A minibinder against an NYN domain-containing protein

The starting design is a 78-residue minibinder that lays its third and fourth helices against a mostly helical face of the target, an NYN domain-containing protein from an unclassified Aliiglaciecola.

Target sequence, possibly a single domain of the protein: MQNKEKNIGVFVDVQNVYYTCRQAYHKQFNYRKLWQELTYRGNIVVANAYAIARQDDQQIKFQDALRHIGFEVKLKPFIQRSDGSAKGDWDVGITVDMIDQSPLLDEIILLSGDGDFAVLMGYIKSKYQVSTQVYSVPQLTAKTLSDCVDIYHPIEANSSFLK

Starting design: MTIEEAVRRFIRFFKKNPDASDEAIKARALAELERVIPDEEVKKLAAFLLLSFAKENPDSDFEEVAEQAKRYLDLLLQ

All structures and effects on binding here are computational predictions, not measurements.

Helix 3 makes most of the contacts. Its V42, L45 and L49 cover a largely nonpolar strip formed by target V92, T95, V119, L120 and Y123, while its F48 rests on target D91, D116 and V119. At one end, binder E41 hydrogen-bonds to target S126, and at the other, binder E56 forms a salt bridge with target K76. Helix 4 sets its Y72 on target V92 and V96, and its L76 on target Y123.

Round 1. If you make L45D and E56D in this binder, predicted binding drops steeply. Binder L45 had been lodged against target V119, L120 and Y123, a poor place for a carboxylate, and shortening E56 may pull it away from target K76. The variant has no reliable placement, so both explanations are inferences.

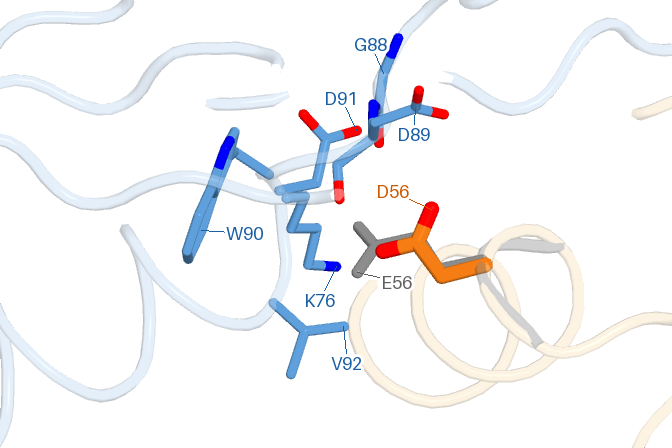
E56D overlaid on the earlier pose near target K76, D89, D91 and V92, with the old side chain gray, the new one orange and target residues blue. Dashes in these pictures mark polar contacts in a single prediction; the text counts only contacts that most of the models share.

Round 2. Set against the starting design, the E41F, F48Q variant is predicted to bind far worse. Phenylalanine cannot keep the side-chain hydrogen bond to target S126, and glutamine gives up the ring that covered target D91, D116 and V119. Where the new side chains would settle is uncertain.

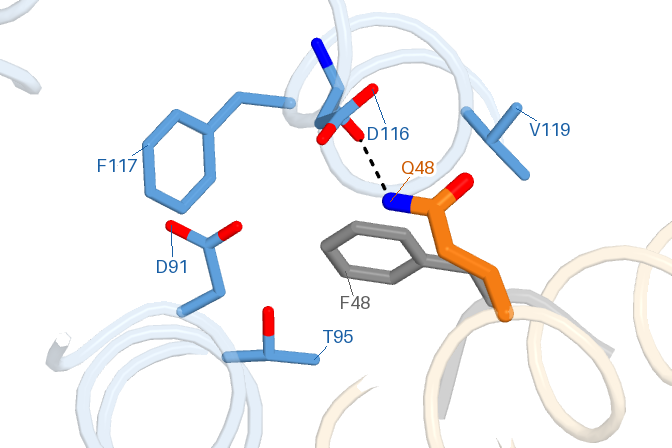
F48Q beside target D91, T95, D116 and V119.

Round 3. The computed effect of E56K with L76M is strongly negative, and no convincing complex emerges. Lysine would face target K76 with a like charge, turning a salt bridge into repulsion. That seems a likelier cause than methionine replacing leucine against target Y123, though the two are not separated.

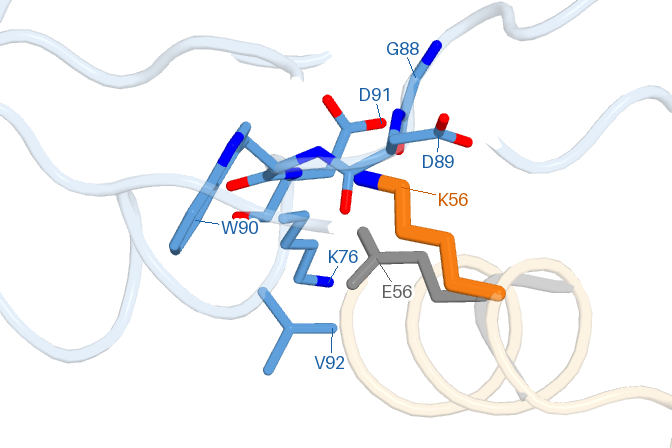
E56K overlaid on the earlier pose near target K76, D89 and V92.

Round 4. Given K44R and S52K, the binder is expected to bind more strongly. Binder residue 44 only grazes target V119 before and after. Serine 52 hardly reached target D91 and V92, whereas lysine lies along D91 and forms salt bridges with target D91 and D116, which plausibly explains the gain. Binder E41 also picks up target Y123, while E56 loses its packing against target D89 and its hydrogen bond to the V92 backbone. This variant becomes the working design.

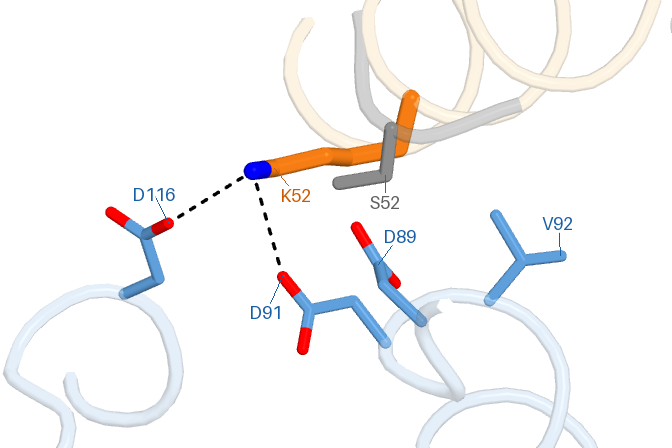
S52K among target D89, D91, V92 and D116.

Round 5. Make L45Q and K52Q in the working design, and modelled binding falls sharply. The first mutation brings a polar amide to target V119, L120 and Y123, and the second removes the charge paired with target D91 and D116. Either could explain why the binder no longer docks reliably.

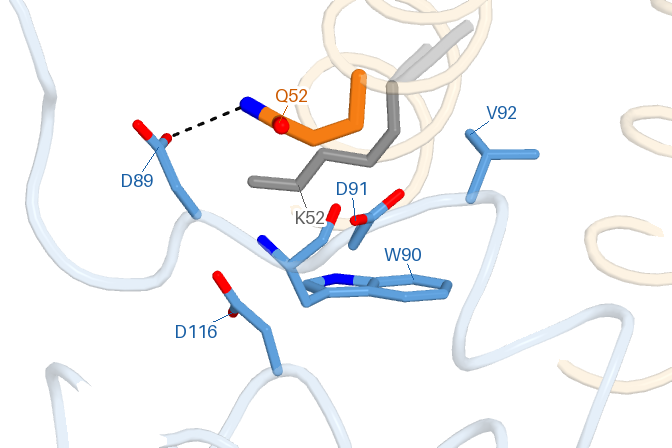
K52Q near target D89, D91 and D116.

Round 6. Compared with the working design, the L45M, F48Y variant has inferior predicted binding. Methionine keeps leucine's partners and adds target I99, while tyrosine trades contact with target T95 for a hydrogen bond to the D116 backbone. Binder L76 also reaches target I99 but loses a backbone hydrogen bond to target K127, and binder L49 comes off target V92. The longer side chains may disturb how the helices seat.

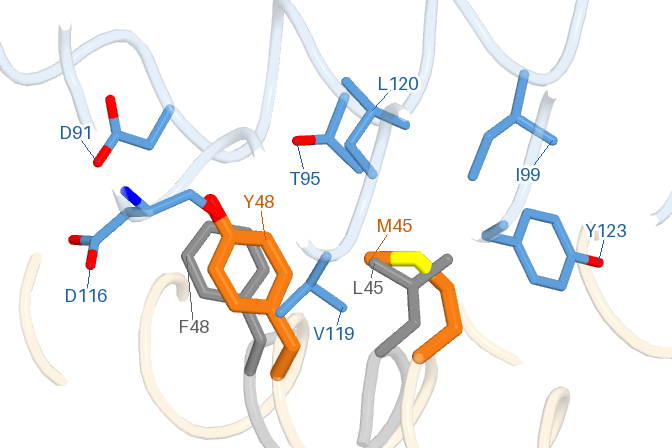
L45M and F48Y against target I99, D116, V119, L120 and Y123.

Round 7. F48H with L49Y has a large negative effect on predicted binding, leaving the binder's position unresolved. Binder L49 fitted against target V92 and T95, where tyrosine may be too bulky. Histidine offers target T95, D116 and V119 a smaller, more polar ring than phenylalanine did.

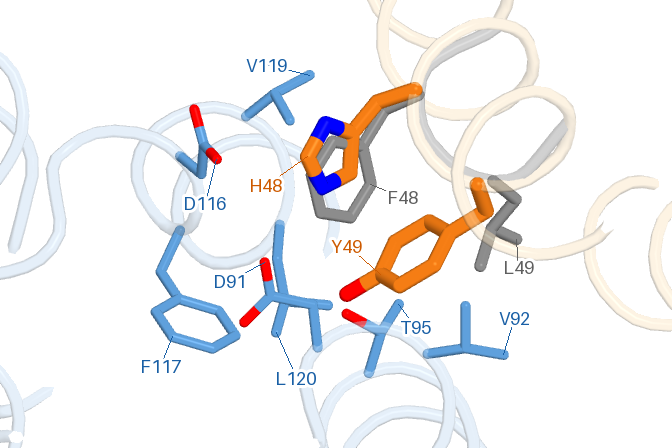
L49Y and F48H overlaid on the earlier pose near target V92, T95, D116 and V119.

Round 8. If the binder takes A66V, E67A and Q78R, it is predicted to bind more strongly. Its helix 4 positions 66 and 67 make no lasting contact in either form. At the C-terminus, Q78 made a backbone hydrogen bond to target K127, while arginine brushes target I99, D100, P103, K127 and Y128. The backbone of binder K55 gains a hydrogen bond to target R81, and binder L76 shifts from target Y123 to I99. A positive charge near target D100 may help, but no mutation can be credited alone. All three are carried forward.

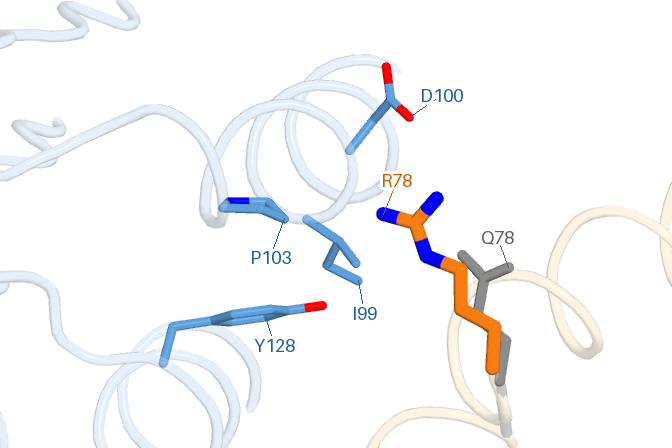
Q78R near target I99, D100, P103 and Y128.

Round 9. If you introduce L49F and R78Y, predicted binding goes down a long way, with no dependable pose to inspect. Phenylalanine keeps binder position 49 nonpolar, so any trouble against target V92 and T95 is probably one of size or shape. Tyrosine meanwhile removes the positive charge near target D100.

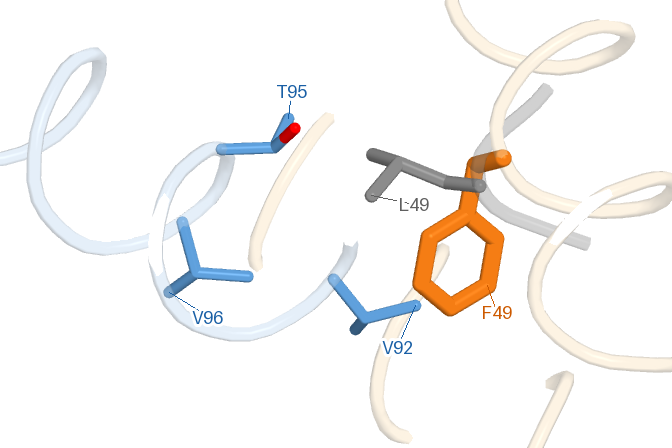
L49F against target V92, T95 and V96.

Round 10. The L49H, L75K variant is far inferior to the working design in computed binding. The two leucines covered adjoining surfaces, L49 on target V92 and T95, and L75, from helix 4, on target V96, I99 and D100. Lysine might pair with that aspartate, but burying polar groups here probably costs more. The new contacts cannot be assigned with confidence.

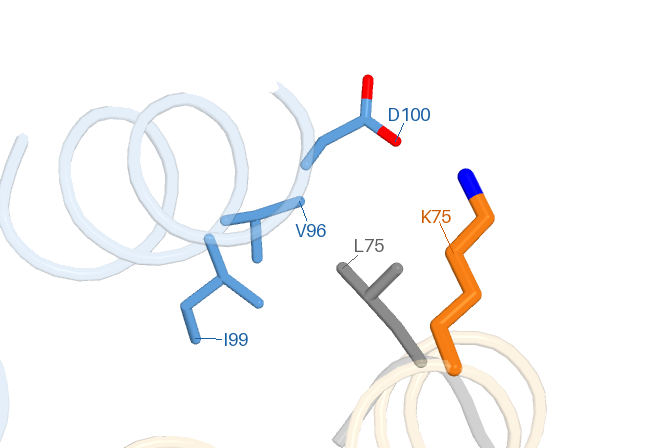
L75K overlaid on the earlier pose beside target V96, I99 and D100.

Round 11. The predicted effect of E41D and F48L is heavily negative. Both side chains get shorter and seem to fall short of their partners. Aspartate loses the packing against target Y123 and the hydrogen bond to S126, and leucine only skims target D116 and V119. Binder K52 and L76 gain contacts with target D116 and Y123 respectively, but the hydrogen bond to target R81 goes.

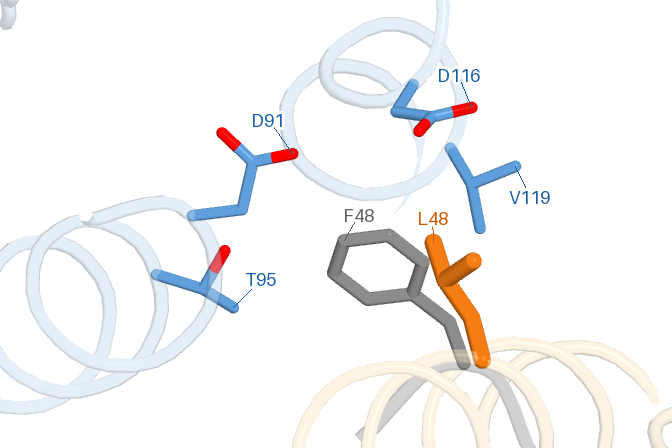
F48L beside target D91, T95, D116 and V119.

Round 12. With L49K and E56P, the binder is expected to bind much less strongly, and it finds no clear seat. Lysine puts a charge where leucine met target V92 and T95. Proline removes the salt bridge to target K76 and, lacking a backbone NH, may distort helix 3.

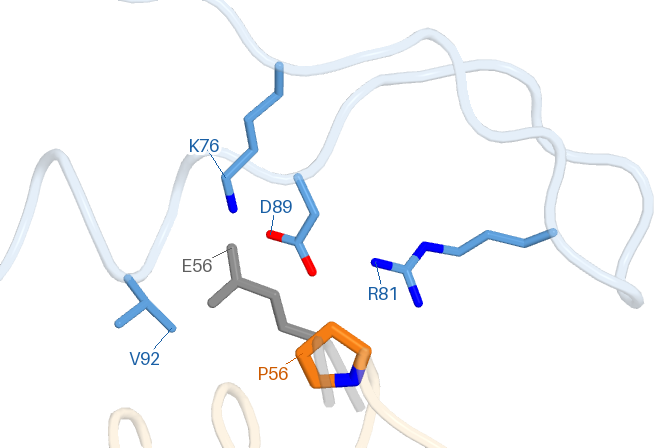
E56P overlaid on the earlier pose near target K76, R81, D89 and V92.

Round 13. Make K15R and E41L, and predicted binding goes up. Binder position 15, on helix 1, has no persistent contact either way. Leucine 41 gives up the hydrogen bond to target S126 and lies against target G122 and Y123, where glycine's lack of a side chain plausibly makes room for it. Binder K52 gains target V92 and binder L76 regains target Y123, while F48 leaves target V119. Leucine is the likelier contributor, though it is not tested alone. Both mutations join the working design.

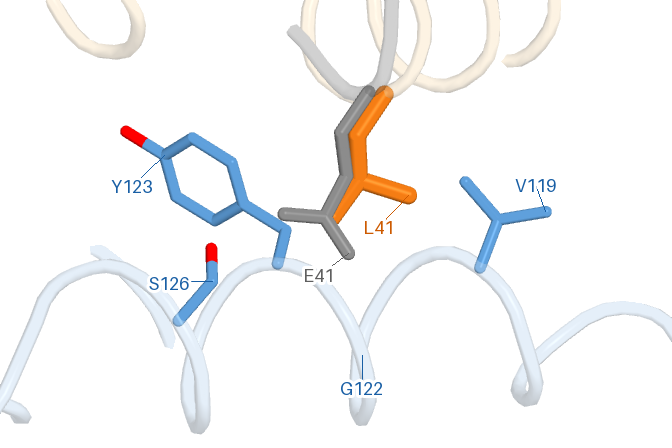
E41L beside target V119, G122, Y123 and S126.

Round 14. Set against this working design, the F48L, Y72F variant shows much poorer modelled binding. Leucine keeps target D116 but loses D91, while F72 still covers target V92 and V96. Binder K52 shifts its packing from target V92 to D116, and binder L76 leaves target Y123. Losing the ring at 48 may loosen the fit, but these are modest changes for so large a drop.

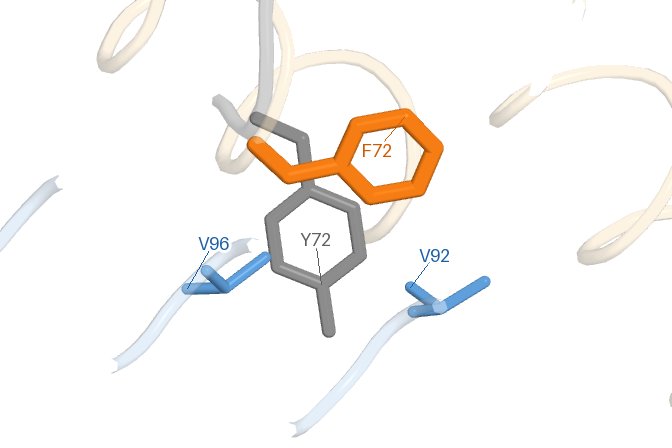
Y72F against target V92 and V96.

Round 15. Together, F48L, L51F and Y72F have a strongly negative computed effect. Binder position 51 makes no stable contact as either residue. The changes of the previous round recur, and F72 also loses target V92, so the extra ring on helix 3 offers no rescue.

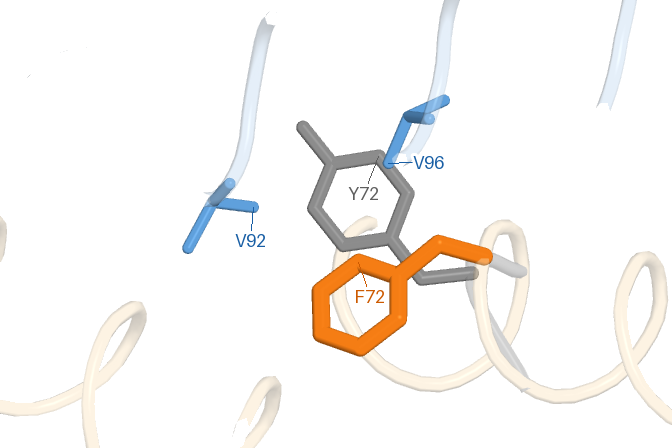
Y72F with target V92 and V96 alongside.

Round 16. If the binder carries F10V and Y72F, it is predicted to bind far more weakly. Its position 10 has no steady contact before or after, and F72 keeps target V92 and V96, yet target D100 loses its packing with binder L75 and its salt bridge with binder R78. Shrinking a helix 1 residue or removing the hydroxyl might shift helix 4, but the contacts at the mutated sites do not explain the result.

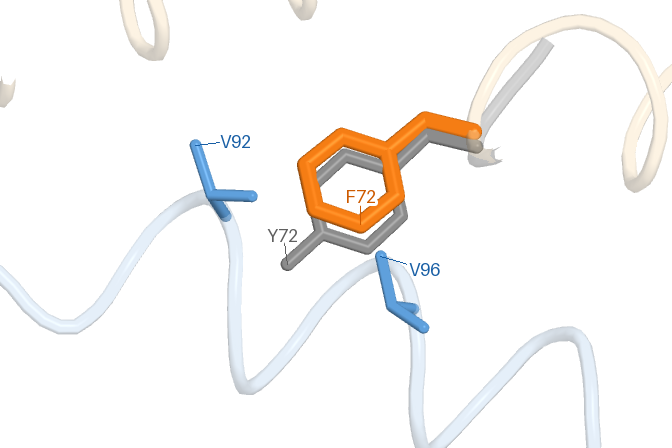
Y72F facing target V92 and V96.

Round 17. If you make L45N and L49N, expected binding plunges, and no trustworthy complex remains. These leucines covered target V119, L120, Y123, V92 and T95. Short polar amides would probably cover that strip poorly and shed water for little return.

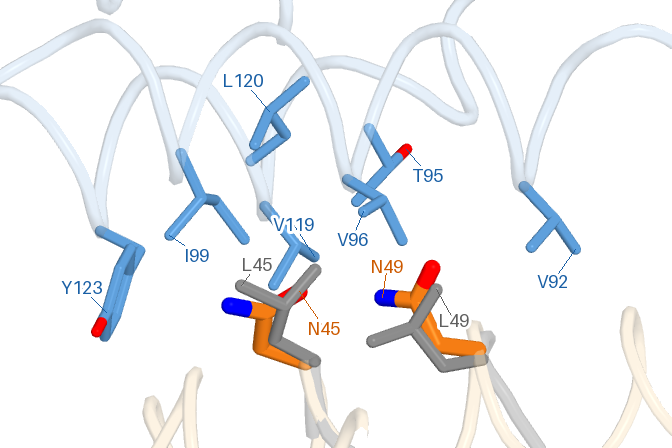
L45N and L49N overlaid on the earlier pose near target V92, T95, V119, L120 and Y123.

Round 18. Next to the working design, the L41F, R44Q variant is inferior in predicted binding. Phenylalanine stays on target G122 but exchanges Y123 for S126. Binder R44 had settled against target V119, which glutamine scarcely reaches. Either loss of packing could account for the decline.

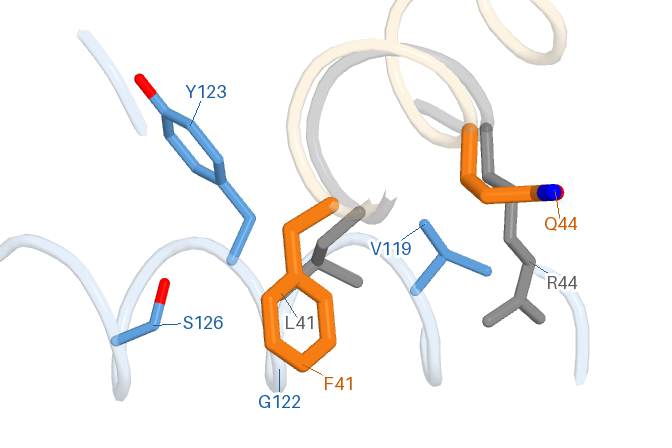
L41F and R44Q near target V119, G122, Y123 and S126.

The best design is the one from round 13, which carries K15R, E41L, K44R, S52K, A66V, E67A and Q78R. Its interface is modelled with confidence, and its predicted binding is far better than that of the starting design.

Final design: MTIEEAVRRFIRFFRKNPDASDEAIKARALAELERVIPDELVKRLAAFLLLKFAKENPDSDFEEVVAQAKRYLDLLLR

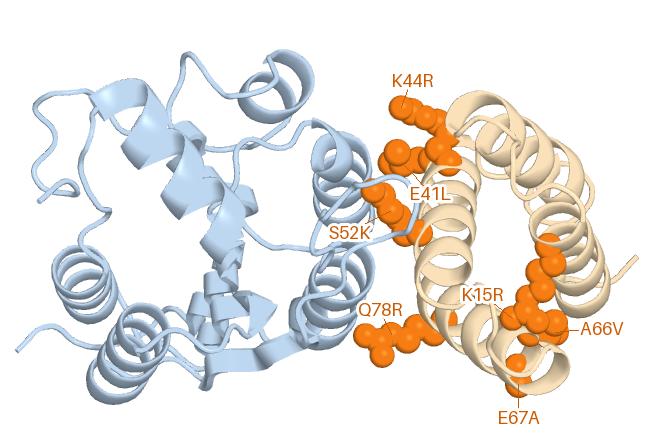
The whole final complex, with the target pale blue, the binder pale orange and side chains that differ from the start as orange spheres.

The predictions favor a nonpolar center with matched charges around it, although mutations always came in groups, so each preference is an inference. The center is best served by leucines at binder positions 45, 49 and 75, covering target V92, T95, V96, I99, V119, L120 and Y123. Beside them, the favored design has leucine at 41 against target G122 and Y123, phenylalanine at 48 against target D91 and D116, and tyrosine at 72 against target V92 and V96. Around the edge, it places lysine at 52 among target D89, D91 and D116, glutamate at 56 opposite target K76, arginine at 78 by target D100, and arginine at 44 along target V119.

The predictions disfavor variants with polar or charged replacements for the central leucines, rings at 49, or loss of those charge pairs. Even conservative changes such as L45M, F48Y, F48L and Y72F appear only in variants predicted to bind less well, which suggests that this surface selects for shape as well as chemistry.